The starting design was a 74-residue helical minibinder against a bacterial DUF86 domain-containing protein.

Target sequence, possibly a single domain: MFDISSTDRATEFFIFDIYIAVLKIKHTASKFNSTQELFHSYTDWDSVIREFEIIGKANKYLPRDNLFEKDKTKVVDFRNYITHAYFGIDPDRVWNIINNNLDEILDSVIKLIENIDSDLKHELIDSFIEDNKYLDFVVKELEKLKR

Starting binder: GPKTPPELIEEFARDVKSPSLDPSKRLLREFAEENPGEIDEEWFEKLRRRLRAHGFSKPKTDVIIDALKLVLAQ

The two are predicted to dock like this:
């Protein structure tokens, strides 16, 4: 058998996956002024949907009682909706979540990151900077977390 | 019954969608086929050495190991 008490790093890693996915959604959506503009840009639309899937799957591994207070069920419910949608995804629902819920999720994730042990936090930040070095907007936000 | 190494890796590959971890999945599959024995701390330490030898950094290797343990513990 093995000792599972050392899995904290993986849990904190998934918090960063959520953080980066939120940044990418906000960045992609910032190019558009309406649901129709986002939805009709199929590559950007597909990117946003994939980032929401990442958020939903990563959230599975987090403590369910303390993350994303009132908004955590909406994100998980939305991920379940995308996975099981026989009738297609409602673009207005996606746009609404981006504009009305994502900032609160971002604030919650930042608070979780701020509570990570400083040595582990810096180690994870450096790893994610390396993995995302081609995305300047991600690197800039990650550097802010190091201060 | 206990999960076999190939079963663990396929469950990991299905359940974890992470841009930073996805590149390791091929090596993980190879390792599981080469090392079909009991999944214990020695199995994980052997995997850690294999990941490091392949070029994964220590931080990335540590995260991959921890993520596999989370999947296994479900």
């Amino acid at each position: 058998m093995f000792d599972i008490s050392s899995t904290d790093r993986a849990t904190e890693f998934f918090i960063f996956d959520i953080y980066i996915a939120v940044l990418k959604i906000k960045h992609t959506a910032s190019k558009f002024n309406s649901t129709q503009e986002l939805f009709h840009s199929y590559t950007d639309w597909d990117s946003v949907i994939r980032e929401f899937e990442i958020i939903g799957k990563a959230n599975k591994y987090l403590p369910r009682d303390n993350l994303f207070e009132k908004d955590k069920t909406k994100v998980v419910d939305f991920r379940n909706y995308i996975t099981h949608a026989y009738f297609g995804i409602d673009p207005d629902r996606v746009w609404n979540i981006i504009n009305n819920n994502l900032d609160e999720i971002l604030d919650s994730v930042i608070k979780l990151i701020e509570n990570i042990d400083s040595d582990l936090k810096h180690e994870l930040i450096d790893s994610f900077i390396e993995d995302n070095k081609y995305l300047d907007f991600v690197v800039k936000e990650l550097e802010k977390l190091k201060r | 019954g206990p999960k076999t190494p190939p079963e663990l890796i396929e469950e990991f590959a299905r359940d974890v969608k992470s841009p930073s971890l996805d590149p390791s999945k091929r090596l993980l599959r190879e390792f599981a086929e080469e090392n079909p024995g009991e999944i214990d701390e020695e199995w994980f330490e052997k995997l850690r050495r294999r990941l490091r030898a392949h070029g994964f950094s220590k931080p990335k290797t540590d995260v991959i190991i921890d993520a596999l343990k989370l999947v296994l513990a479900q």

All structures were computed, and each effect on binding was judged from the modelled interface rather than measured.

The binder's first two helices and their connecting loop lay against target Phe13, Phe14, Asp17, Ile54 and Lys57. Helix 4 ran along target Thr7, Arg9, Ala10 and Phe13 and formed a salt bridge to Asp131, while helix 3 met the target's N-terminus.

## Design 1: L21V + P59F

Binder Leu21, in helix 2, rested on target Phe13, and binder Pro59, early in helix 4, on target Glu123. The mutations were predicted to boost binding greatly, and this design became the incumbent. Val21 kept the Phe13 contact, while Phe59 reached target Arg9, Phe13, Leu120, Glu123, Leu124 and Ser127. Filling this partly hydrophobic pocket probably drove the gain, although neither mutation was tried alone.

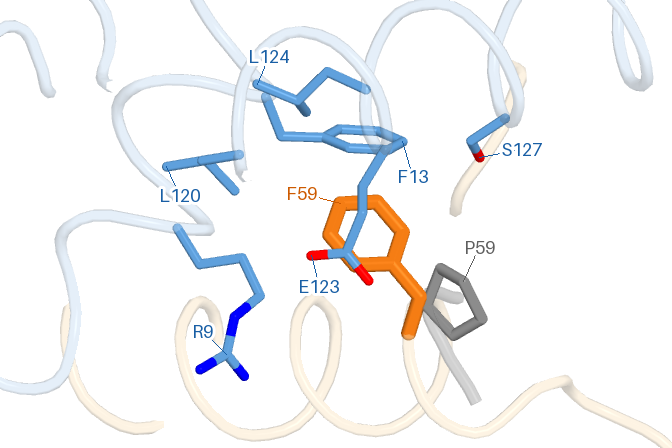
P59F beside target Arg9, Phe13, Leu120, Glu123, Leu124 and Ser127, with the old side chain gray, the new one orange and target residues blue. The close-ups each come from a single predicted structure, whose polar contacts are dashed; the discussion ignores those that don't recur across predictions.

## Design 2: V21F + V63F + K69L

Binder Val21 and Val63 both touched target Phe13, with Val63 also against target Arg9; binder Lys69 lay on target Phe2. Binding was predicted to diminish sharply. The binder could not be placed reliably, perhaps because the added rings crowded target Phe13.

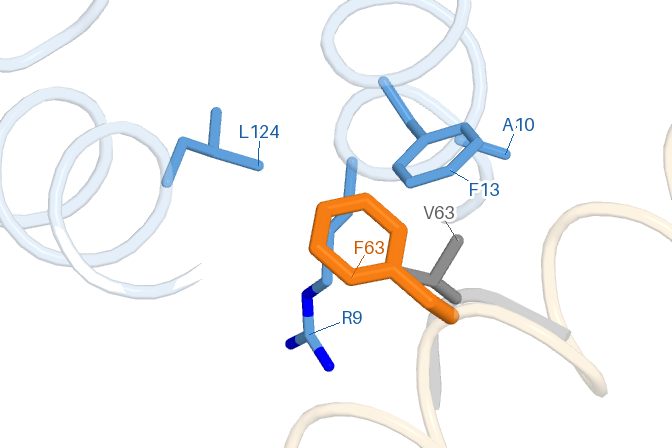
V63F with target Arg9, Ala10, Phe13 and Leu124.

## Design 3: D66V + K69Y

In binder helix 4, Asp66 touched target Thr7 and paired with target Arg9, while Lys69 contacted target Phe2. Replacing both was predicted to diminish binding greatly. The binder adopted another pose, with Val66 on target Ile49 and Phe52 and Tyr69 on target Glu53 and Lys57. Losing the salt bridge may have released the original arrangement.

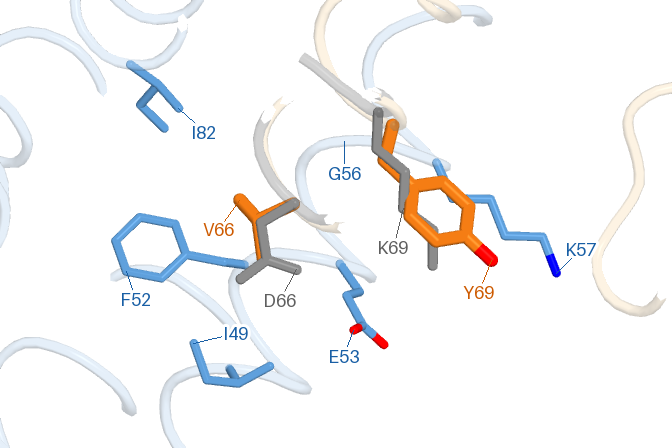
D66V + K69Y near target Ile49, Phe52, Glu53 and Lys57, with the earlier binder overlaid on this pose.

## Design 4: A67W + Q74F

Binder Ala67 grazed target Ala10 and Phe14, and the terminal Gln74 hydrogen-bonded to target Lys60 and rested on target Tyr61. This pair was predicted to diminish binding severely. No dependable pose emerged; tryptophan may be too large for the space beneath helix 4.

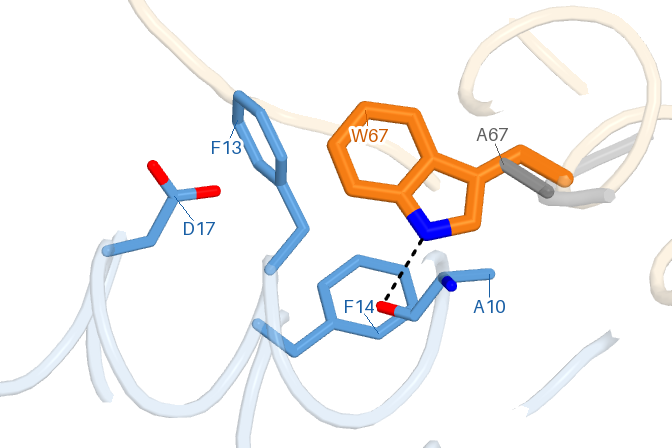
A67W with target Ala10, Phe13, Phe14 and Asp17.

## Design 5: D15K + L72I

Asp15, in binder helix 1, formed a salt bridge with target Lys60 and a hydrogen bond with target Tyr61. Binder Leu72 touched target Phe2. The mutations were predicted to diminish binding. Lys15 only brushed target Lys57 and Tyr61, and Ile72 had no persistent partner. A positive charge near the target's lysines was a plausible cost, as was the lost packing.

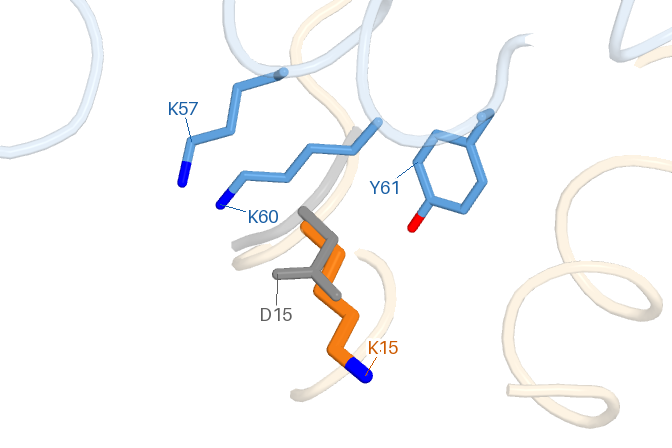
D15K with target Lys57, Lys60 and Tyr61.

## Design 6: K60T + V63E + A73K

Binder Lys60 paired with target Asp131 and lay on target Phe13. Further along helix 4, Val63 contacted target Arg9 and Phe13, and Ala73 skimmed target Ile4. Together the mutations were predicted to diminish binding greatly. Placement became uncertain, possibly because a salt bridge was removed and a carboxylate introduced beside an aromatic ring.

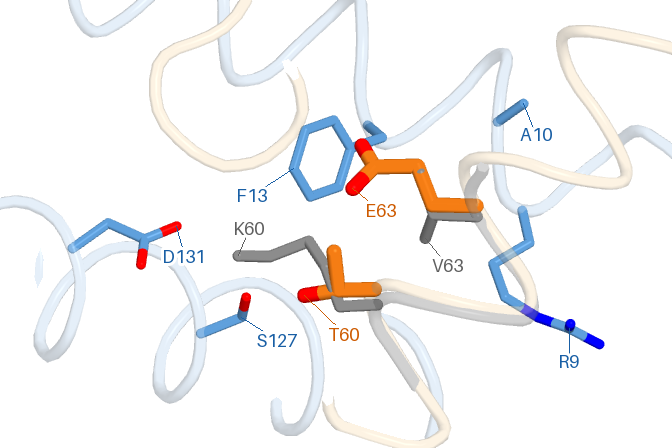
K60T + V63E overlaid on the incumbent's pose, near target Arg9, Phe13, Ser127 and Asp131.

## Design 7: R14E + R49E + L70V

Binder Arg14 lightly touched target Lys57, binder Arg49 had no stable contact, and binder Leu70 sat on target Thr7 and Tyr61. The prediction was for diminished binding. Glu14 gained a salt bridge to target Lys57 and Val70 kept the leucine's partners, but binder Pro19 left target Ile54 and helix 3 left target Phe2. These losses may have outweighed the new charge pair.

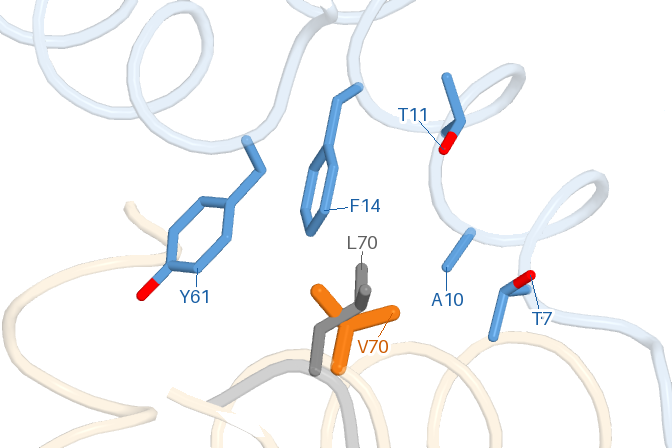
L70V with target Thr7, Ala10, Thr11, Phe14 and Tyr61.

## Design 8: P19Y + V63A

Pro19, opening binder helix 2, lay against target Ile54, and binder Val63 against target Arg9 and Phe13. Their replacement was predicted to diminish binding steeply. No trustworthy pose was found. Tyrosine might not fit the proline's site, and alanine would offer less hydrophobic surface than valine.

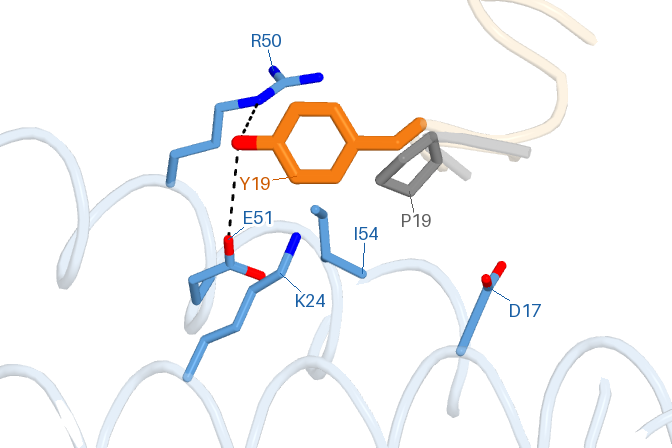
P19Y with target Asp17, Lys24, Arg50, Glu51 and Ile54.

## Design 9: K17G + D22E

Lys17, in the binder loop, lay across target Glu53, Ile54 and Lys57, while binder Asp22 paired with target Arg50. The mutations were predicted to boost binding and were carried forward. Gly17 only grazed target Arg50, Ile54 and Lys57, and Glu22 made no lasting contact, so the contacts did not explain the gain. Glycine may have relaxed the loop or relieved charge repulsion.

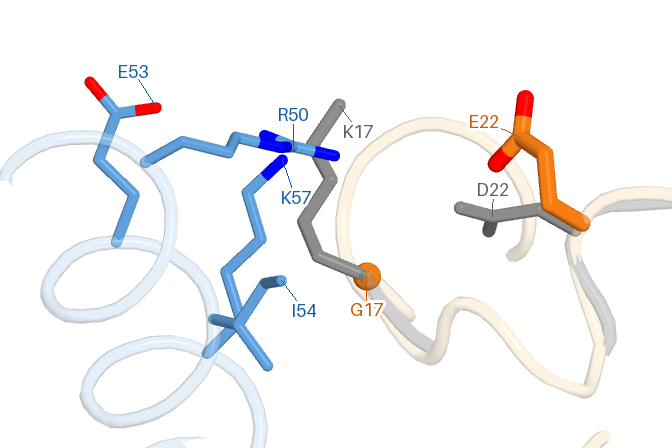
K17G + D22E with target Arg50, Glu53, Ile54 and Lys57.

## Design 10: V16I + D66N + A67N

Binder Val16 rested on target Phe14. In helix 4, Asp66 paired with target Arg9 and touched target Thr7 and Ala10, while Ala67 brushed target Ala10 and Phe14. Against the new incumbent, binding was predicted to diminish greatly. The pose was unresolved; neutralizing the aspartate and enlarging side chains around target Phe14 could each have contributed.

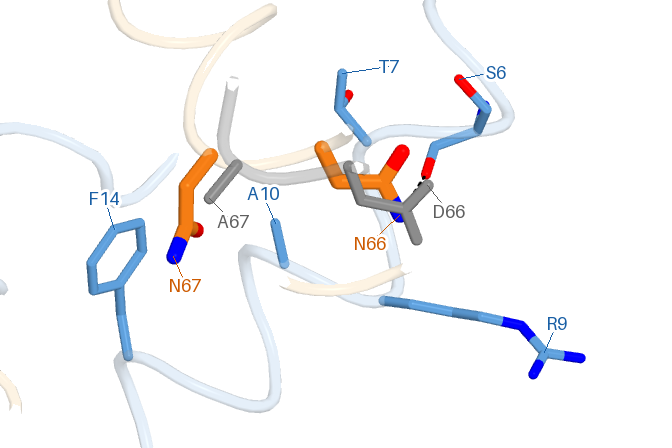
D66N + A67N with target Ser6, Thr7, Arg9, Ala10 and Phe14.

## Design 11: V21P + F44L

Binder Val21 made marginal contact with target Phe13, and Phe44, in binder helix 3, met target Phe2. This combination was predicted to diminish binding sharply. Leu44 retained its partner, but Pro21 had none, and binder Ser18 and Pro19 lost target Asp17 and Ile54, respectively. Proline may have distorted the start of helix 2.

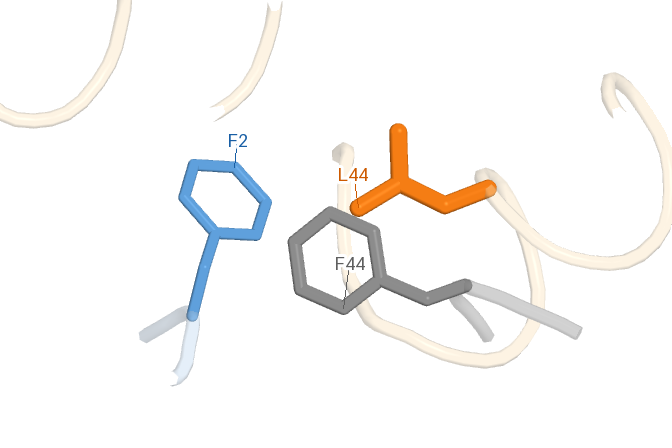
F44L with target Phe2.

## Design 12: K60F + L70R

Binder Lys60 bridged to target Asp131 and touched target Phe13, while binder Leu70 contacted target Thr7 and Tyr61. Greatly diminished binding was predicted. Arg70 gained a salt bridge to target Asp8 and hydrogen bonds to target Thr11 and the Tyr61 backbone. Phe60 kept only the Phe13 contact, however, and binder Asp66 lost target Arg9. The new polar contacts apparently could not replace the original salt bridges.

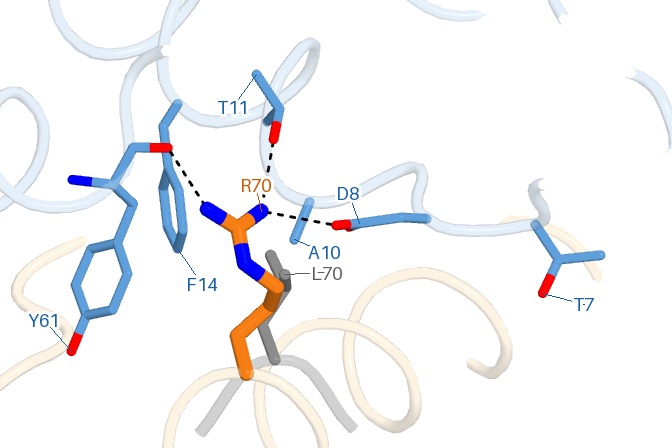
L70R with target Thr7, Asp8, Thr11 and Tyr61.

## Design 13: G17A + E41A + Q74R

Binder Gly17 skimmed target Arg50, Ile54 and Lys57, while binder Glu41 and Gln74 rested on target Phe2 and Tyr61, respectively. The mutations were predicted to diminish binding severely. The binder shifted, leaving Ala17 just touching target Phe87 and Gly88, and Ala41 and Arg74 without steady partners. Binder Asp15 and Val16 lost target Lys60 and Phe14, perhaps because the loop's geometry changed or the outlying contacts gave way.

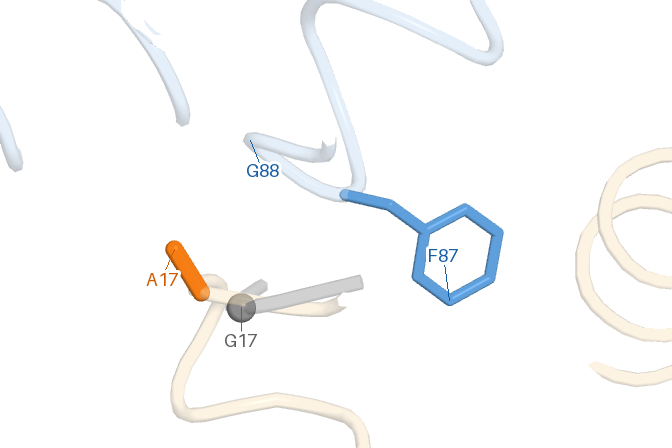
G17A near target Phe87 and Gly88, with the earlier binder overlaid on this pose.

## Design 14: R14L + P19A

Binder Arg14 made a backbone hydrogen bond to target Lys57, and binder Pro19 sat on target Ile54. Here binding was predicted to diminish greatly. Leu14 made its backbone bond to target Arg50 instead, and Ala19 brushed target Asn132 and Tyr134. The segment appeared to have slipped, possibly for want of proline's rigidity.

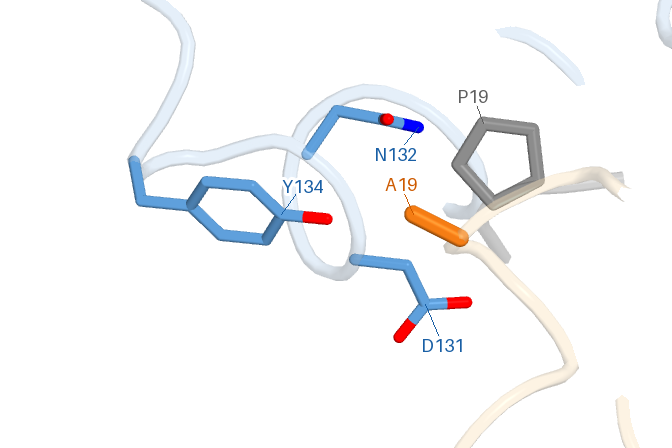
P19A near target Asp131, Asn132 and Tyr134, with the earlier binder overlaid on this pose.

## Design 15: V16W + S18E

In the binder loop, Val16 contacted target Phe14 and Ser18 hydrogen-bonded to target Asp17. Changing both was predicted to diminish binding steeply. No reliable placement resulted. Tryptophan may have been too bulky, and glutamate would probably repel the aspartate.

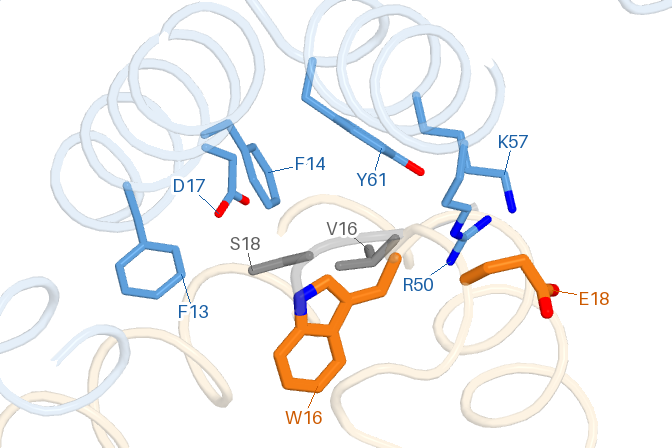
V16W + S18E overlaid on the incumbent's pose, near target Phe13, Phe14, Asp17 and Tyr61.

## Design 16: V21L + R26P + S57P

Binder Val21 scarcely reached target Phe13, and binder Arg26 and Ser57 had no consistent target contacts. The mutations were predicted to boost binding and were kept. The restored Leu21 lay against target Phe13, although binder Lys60 lost its contact with that ring. Neither proline engaged the target. Leucine's longer reach, a stiffer backbone or both may have helped.

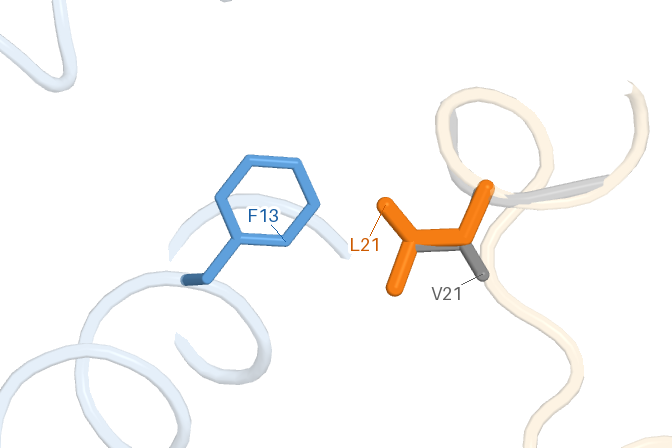
V21L with target Phe13.

## What the predictions favored

Design 16 was the best overall, with a confidently modelled interface. Its net mutations, K17G + D22E + R26P + S57P + P59F, were predicted to boost binding greatly over the start.

Final binder: GPKTPPELIEEFARDVGSPSLEPSKPLLREFAEENPGEIDEEWFEKLRRRLRAHGFPKFKTDVIIDALKLVLAQ

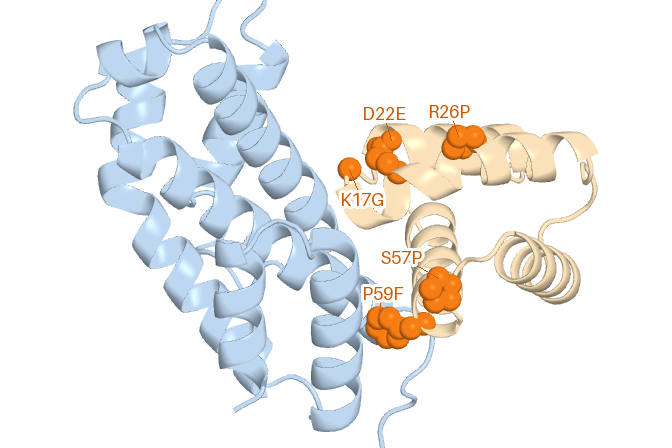
The final complex, with the target pale blue, the binder pale orange and side chains that differ from the start as orange spheres.

The predictions favored hydrophobic cover around target Phe13, supplied by an aromatic ring at binder position 59 reaching target Leu120 and Leu124, leucine or valine at 21, and valine at 63. Binder Val16, Pro19 and Leu70 extended this packing to target Phe14, Ile54 and Tyr61, respectively. The preferred polar groups complemented the target's charges: binder Asp15 with target Lys60, binder Lys60 with target Asp131, binder Asp66 with target Arg9, and binder Ser18 and Ser20 with target Asp17 and Asp131. Glycine at binder position 17 and prolines at 26 and 57 accompanied gains while making little or no contact.

The predictions disfavored designs with large rings at binder positions 16, 19, 21, 63 or 67, acids at 18 or 63, proline at 21, or loss of Pro19 or those salt bridges, even when new contacts formed elsewhere. Because mutations always came in groups, each single-position preference remained an inference.